User: The target is an XRE family transcriptional regulator from Bifidobacterium adolescentis.

Target sequence: MTYGNINDMASARIRAVMAAQNIPVAKVAEVWHQSVDMASRRINGTVELKLSEIDAFASNTGYKPIDFLADRFEIKMPALADVA

Starting nanobody, numbered sequentially along the chain: QVQLVESGGGLVQAGGSLRLSCAASGYTSSVVVFGWFRQAPGKEREGVAAMIVFTGRTLYADSVKGRFTISRDKGKNTVYLQMDSLKPEDTATYYCAAAVYLDSPNPYDHWGQGTQVTVSS

This is the structural model for those sequences.
Amino acid sequence: MTYGNINDMASARIRAVMAAQNIPVAKVAEVWHQSVDMASRRINGTVELKLSEIDAFASNTGYKPIDFLADRFEIKMPALADVA
Amino acid sequence: QVQLVESGGGLVQAGGSLRLSCAASGYTSSVVVFGWFRQAPGKEREGVAAMIVFTGRTLYADSVKGRFTISRDKGKNTVYLQMDSLKPEDTATYYCAAAVYLDSPNPYDHWGQGTQVTVSS
């Protein structure tokens, strides 16, 4: 019983990425062309996400859209990368 | 799909300053992190500075903190590395790099050809 439905799973993953990458709601609202209030409702799961919103968030954060819908999810961090 | 070209390298005396430029072209709107790396002869390539495009947050190697500054001119599609208080140990080939996906520990898949920086004592 980890997720109620696929939308709850996607919104939870978006929130996890926002926390990990220190992304404010205002930046997500800008990408979605929405008010902060509208974006907040989608981020918290009150309003369902559109596939276009998932796509836009993914492309700005270094994810593929399917990452938010797949069976497994891993947090990805931008870093100053170890050099081989 | 993303092409990177560095410029601005050269010979400079210790204590001097130099500004490197990285001209980005192609699908640059897909880049999520720009990075600067350097490699001295006989050493492994190391990360120097990075900029997270979405938030503007910057990261620096300890060896360059307070001396180097990464910045970006979105209008010119150019990323800069301002290098102040240069030391002979900063002598290296400097590379601009870009990541589109964060799908590995070193996600930088797009690299420039490098520009030489030589700091004389």

Reply: The structures here are computed, so every effect on binding is a prediction rather than a measurement.

User: What does F54R/L102V do to the nanobody?

Reply: It is predicted to destabilize the complex severely. Originally, Phe54 in CDR2 rests against the target's Ile23, Lys27, Val31, Asn60 and Thr61. Leu102 in CDR3 packs against target Lys76 and Pro78 and shares a backbone hydrogen bond with Gly62. The variant has no reliable pose, and neither mutation can be singled out.

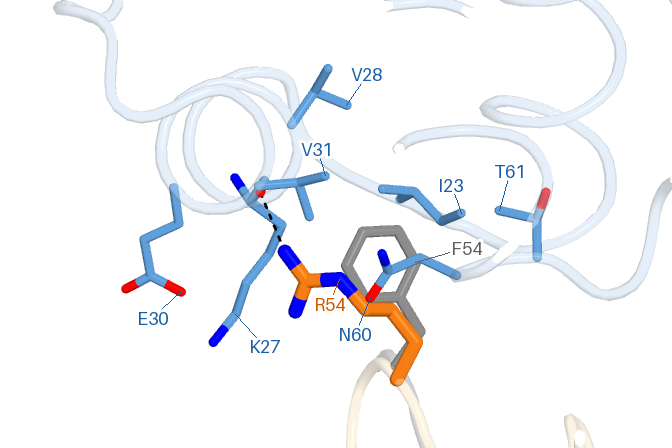
F54R near Ile23, Lys27 and Val31, with the old side chain gray, the new one orange and target residues blue. Each close-up shows one of several predicted models, with close polar atoms joined by dashes; the text goes by what most predictions agree on, which may be fewer bonds.

User: And F54Y/R57S, both in CDR2?

Reply: Computed binding drops sharply, again with no dependable pose. Tyrosine adds a hydroxyl to a ring in partly nonpolar surroundings, while serine replaces an arginine that only grazes target Asn22. Either could be responsible, and the starting design remains the baseline.

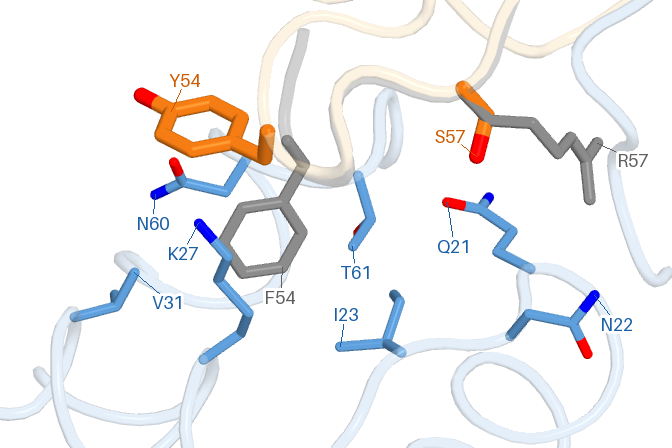
F54Y/R57S laid onto the earlier pose, near target Asn22, Ile23 and Val31.

User: What about N106G in CDR3?

Reply: This is predicted to strengthen binding, and it becomes the baseline. Asn106 has no stable contact, and glycine only brushes target Asp82, Val83 and Ala84. However, the binder's Asp103 gains a salt bridge to target Lys76, so glycine's flexibility may let the loop settle differently.

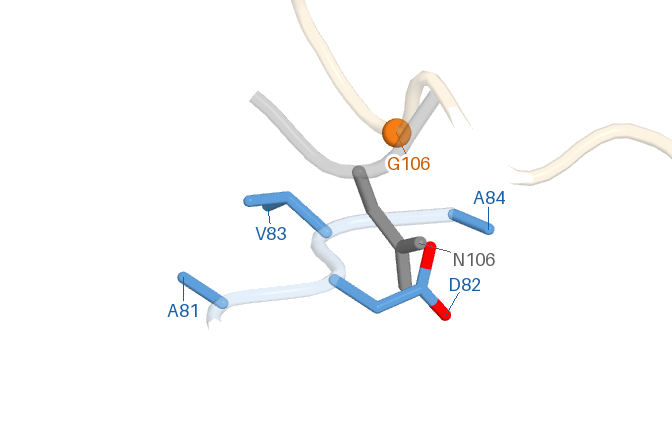
N106G beside target Asp82, Val83 and Ala84.

User: What happens with L102A?

Reply: The variant is predicted to bind far worse and has no trustworthy pose. Alanine keeps the backbone atoms that bond to target Gly62 but has little to offer Lys76 and Pro78. That suggests leucine's hydrophobic bulk anchors CDR3.

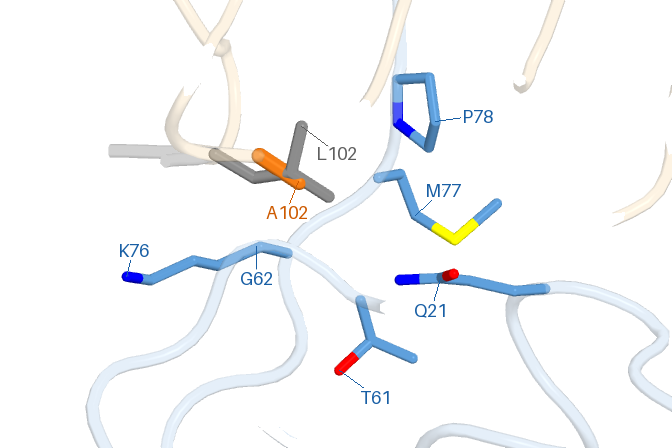
L102A among target Gly62, Lys76 and Pro78.

User: How does L102Y/G106N fare?

Reply: Computed binding goes down. Tyr102 keeps leucine's contacts and adds target Thr61, while Asn106 lightly touches the target's tail. The salt bridge from binder Asp103 to Lys76 disappears. Undoing the earlier glycine mutation might explain the loss, so tyrosine's own effect is unclear.

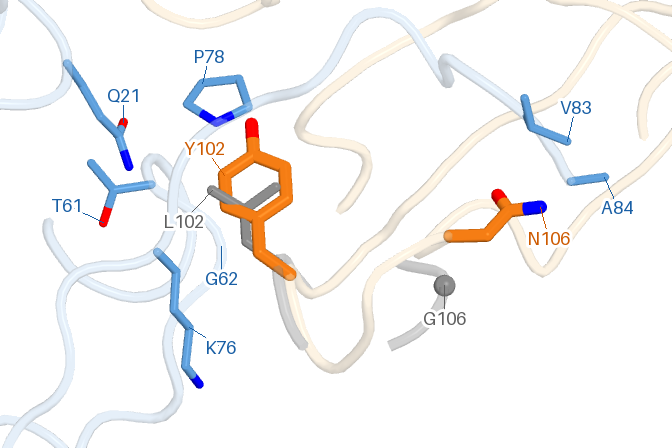
L102Y/G106N with target Thr61, Lys76, Pro78 and Val83.

User: What does L59D do in CDR2?

Reply: It is predicted to weaken binding. Leu59 lies against target Ala79 and Leu80, whereas aspartate reaches only Leu80. A short, charged side chain is probably a poor match for this nonpolar stretch.

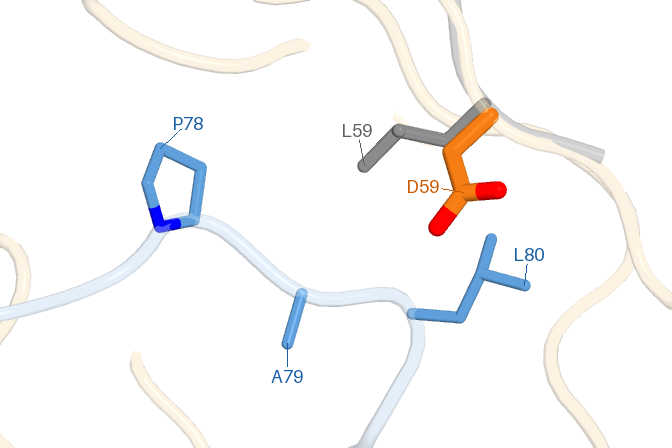
L59D next to target Pro78, Ala79 and Leu80.

User: And I52M/F54L?

Reply: Together they are predicted to stabilize the complex, giving a new baseline. In CDR2, Met52 keeps isoleucine's contact with target Pro78 and also reaches Gln21, while Leu54 retains only Ile23 of phenylalanine's partners. The binder's framework Phe37 gains target Ala81, and its Leu59 gains Pro78. The pair may seat the nanobody better, though neither mutation can take the credit alone.

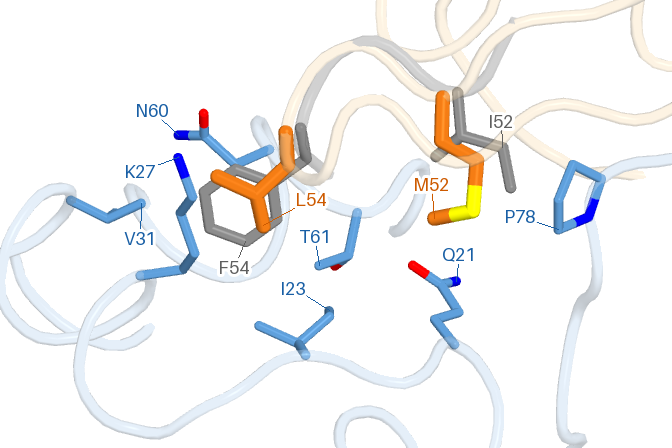
I52M/F54L with target Gln21, Ile23 and Pro78.

User: What comes of S30A/L59F?

Reply: Computed binding is essentially unchanged, so the baseline stays. Position 30 in CDR1 skims target Ser59 either way. Phe59 keeps leucine's contact with target Pro78 but loses Leu80. Set beside the aspartate step, this suggests that nonpolar character matters more at 59 than exact shape.

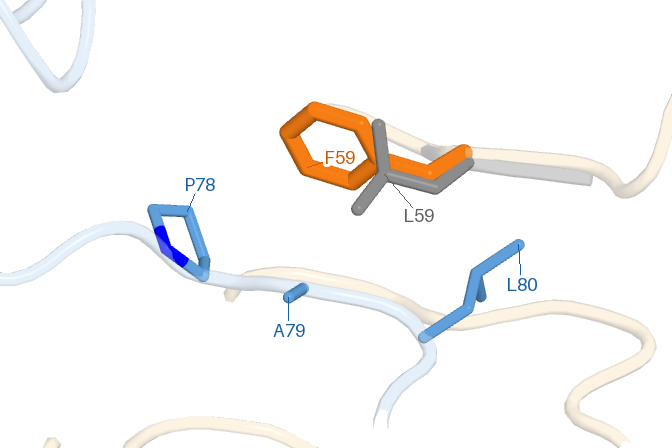
L59F beside target Pro78, Ala79 and Leu80.

User: How about M52W?

Reply: It is predicted to bind about as well, and Met52 stays. Tryptophan holds target Pro78 but gives up Gln21. Elsewhere, binder Phe37 trades Ala81 for Val83, and Leu102 gains packing against Gly62. Binder Leu59 loses Pro78, and Tyr108 loses its hydrogen bond to Ala79. The gains and losses appear to cancel.

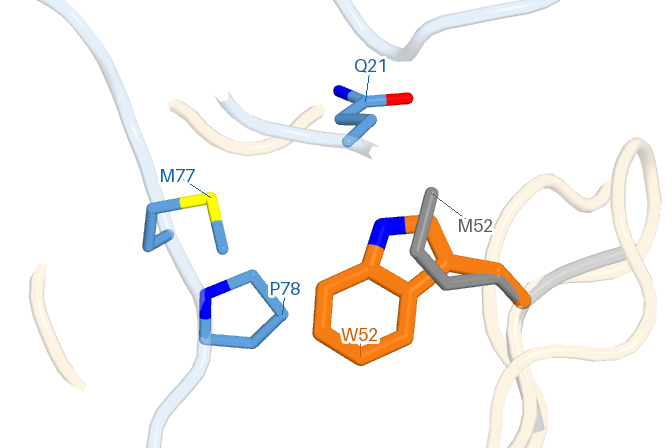
M52W near target Gln21, Met77 and Pro78.

User: What is the effect of Y101E in CDR3?

Reply: The mutation is predicted to destabilize the complex. Tyr101 packs against target Tyr63 and Lys64. Glutamate touches only Lys64 and forms no salt bridge despite the opposite charge. The site seems to favor a broad aromatic surface.

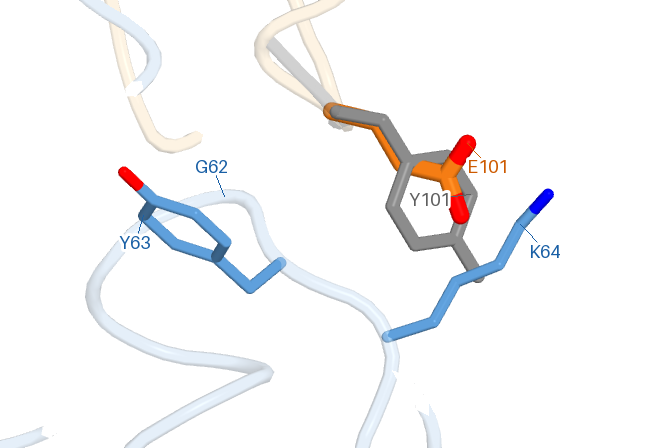
Y101E beside target Tyr63 and Lys64.

User: And P107E, in the same loop?

Reply: Computed binding goes up, and Glu107 joins the baseline. Proline makes only glancing contact with target Ala81, whereas glutamate hydrogen-bonds to the backbone of Ala79. A carboxylate is well suited to accepting a bond from a backbone NH, which plausibly helps secure the target's tail.

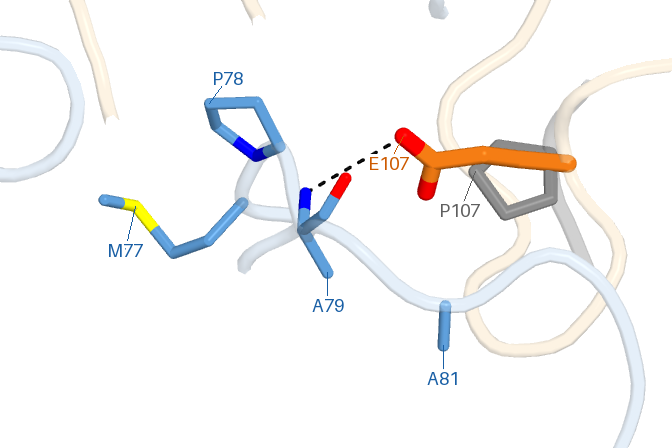
P107E near target Pro78, Ala79 and Ala81.

User: What does Y108M do?

Reply: This variant is predicted to bind worse. Tyr108 in CDR3 also hydrogen-bonds to the target's Ala79 backbone, but methionine lacks the hydroxyl and makes no lasting contact. Binder Glu107 loses its own bond to Ala79, and Leu102 loses target Met77, so the tyrosine may support its neighbors too.

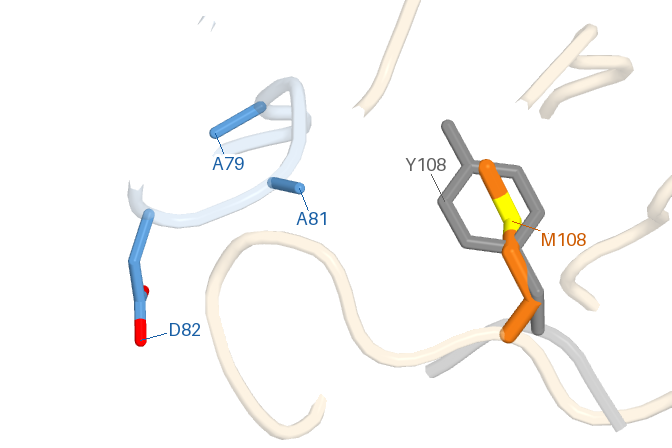
Y108M with target Ala79, Ala81 and Asp82.

User: What about A50F/T55D in CDR2?

Reply: The pair is predicted to weaken binding greatly, leaving no credible pose. In the baseline, Ala50 just reaches target Leu80, and Thr55 sits against Ile23. Phenylalanine might crowd the tail, or aspartate might put a charge against a hydrophobic residue, but this step cannot separate the two.

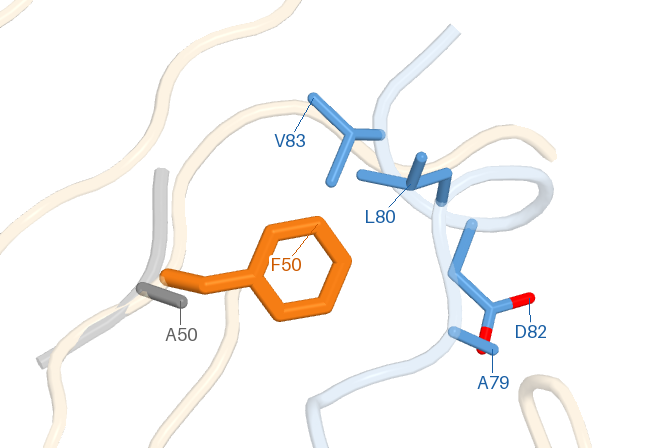
A50F near target Ala79, Leu80 and Val83.

User: How does R57K compare?

Reply: Computed binding holds level, and Arg57 stays. This CDR2 arginine only brushes target Ala20, Gln21 and Met77, while lysine brushes Asn22. The swap preserves the positive charge and involves only marginal contacts, which may be why it matters little.

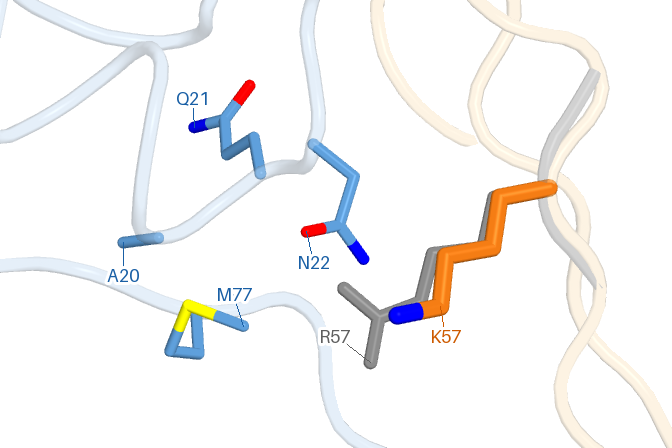
R57K near target Ala20, Gln21, Asn22 and Met77.

User: And S29N in CDR1?

Reply: It is predicted to make no real difference, so the baseline is unchanged. Neither serine nor asparagine makes a persistent contact with the target.

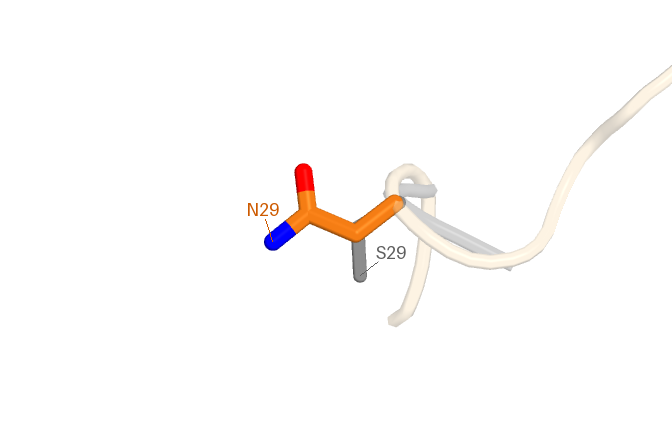
S29N, with no target residue close enough to draw.

User: What happens with D103E/E107W in CDR3?

Reply: Computed binding falls steeply. The longer Glu103 forms its salt bridge with target Lys64 instead of Lys76. Trp107 lies against Pro78 and Ala79 but loses glutamate's backbone hydrogen bond. Binder Met52 also loses Gln21, and Leu102 loses Met77. The new contacts apparently cannot replace the old arrangement, though each mutation's share is unknown.

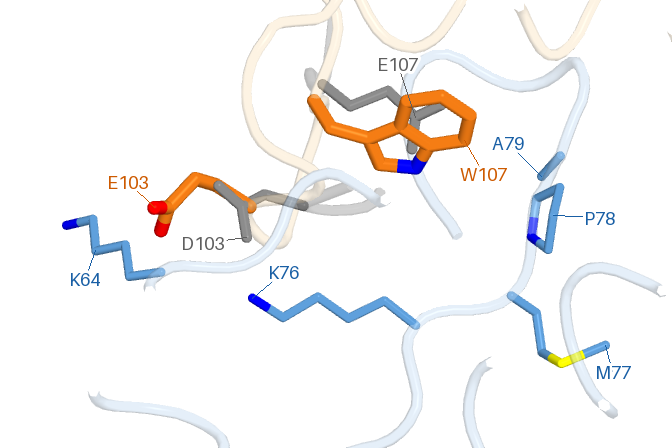
D103E/E107W with target Lys64, Lys76, Pro78 and Ala79.

User: Which design is best overall?

Reply: The one carrying I52M/F54L/N106G/P107E. It is predicted to bind far better than the start, with a confidently modeled interface.

Final sequence: QVQLVESGGGLVQAGGSLRLSCAASGYTSSVVVFGWFRQAPGKEREGVAAMMVLTGRTLYADSVKGRFTISRDKGKNTVYLQMDSLKPEDTATYYCAAAVYLDSPGEYDHWGQGTQVTVSS

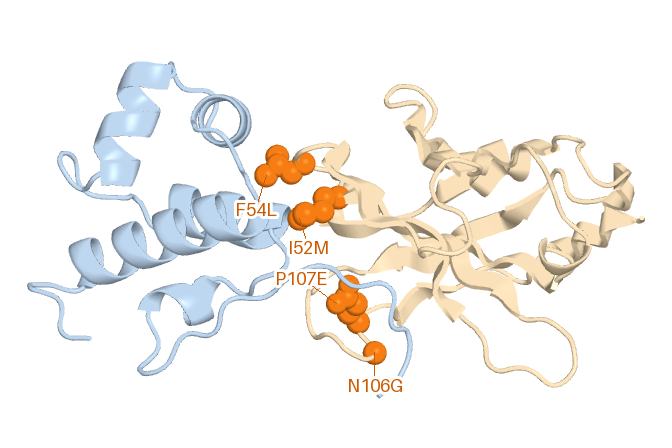
The final complex, with the target pale blue, the binder pale orange and the changed side chains as orange spheres.

User: What does this target want from a binder?

Reply: The predictions favor a hydrophobic grip on the target's tail, from Lys76 onward, secured by a few polar bonds. In CDR3, that means leucine at 102 against Lys76, Met77 and Pro78, an aromatic at 101 against Tyr63 and Lys64, and Asp103 paired with Lys76. Flexible glycine suits 106, while Glu107 and Tyr108 both hydrogen-bond to the Ala79 backbone.

In CDR2, they favor nonpolar side chains at 52 and 59 around target Pro78, with Leu54 and Thr55 against Ile23. The framework contributes in the final model too: Phe37 and Trp111 pack against the tail, and Arg45 forms a salt bridge with target Asp82. Binder positions 29, 30 and 57 appear to tolerate conservative swaps.

The predictions argue against shrinking Leu102, placing an acid at 59 or 101, and giving up the hydrogen bonds to Ala79. Arginine or tyrosine at 54, phenylalanine at 50, aspartate at 55, glutamate at 103 and tryptophan at 107 also call for caution, although each appears only alongside another mutation.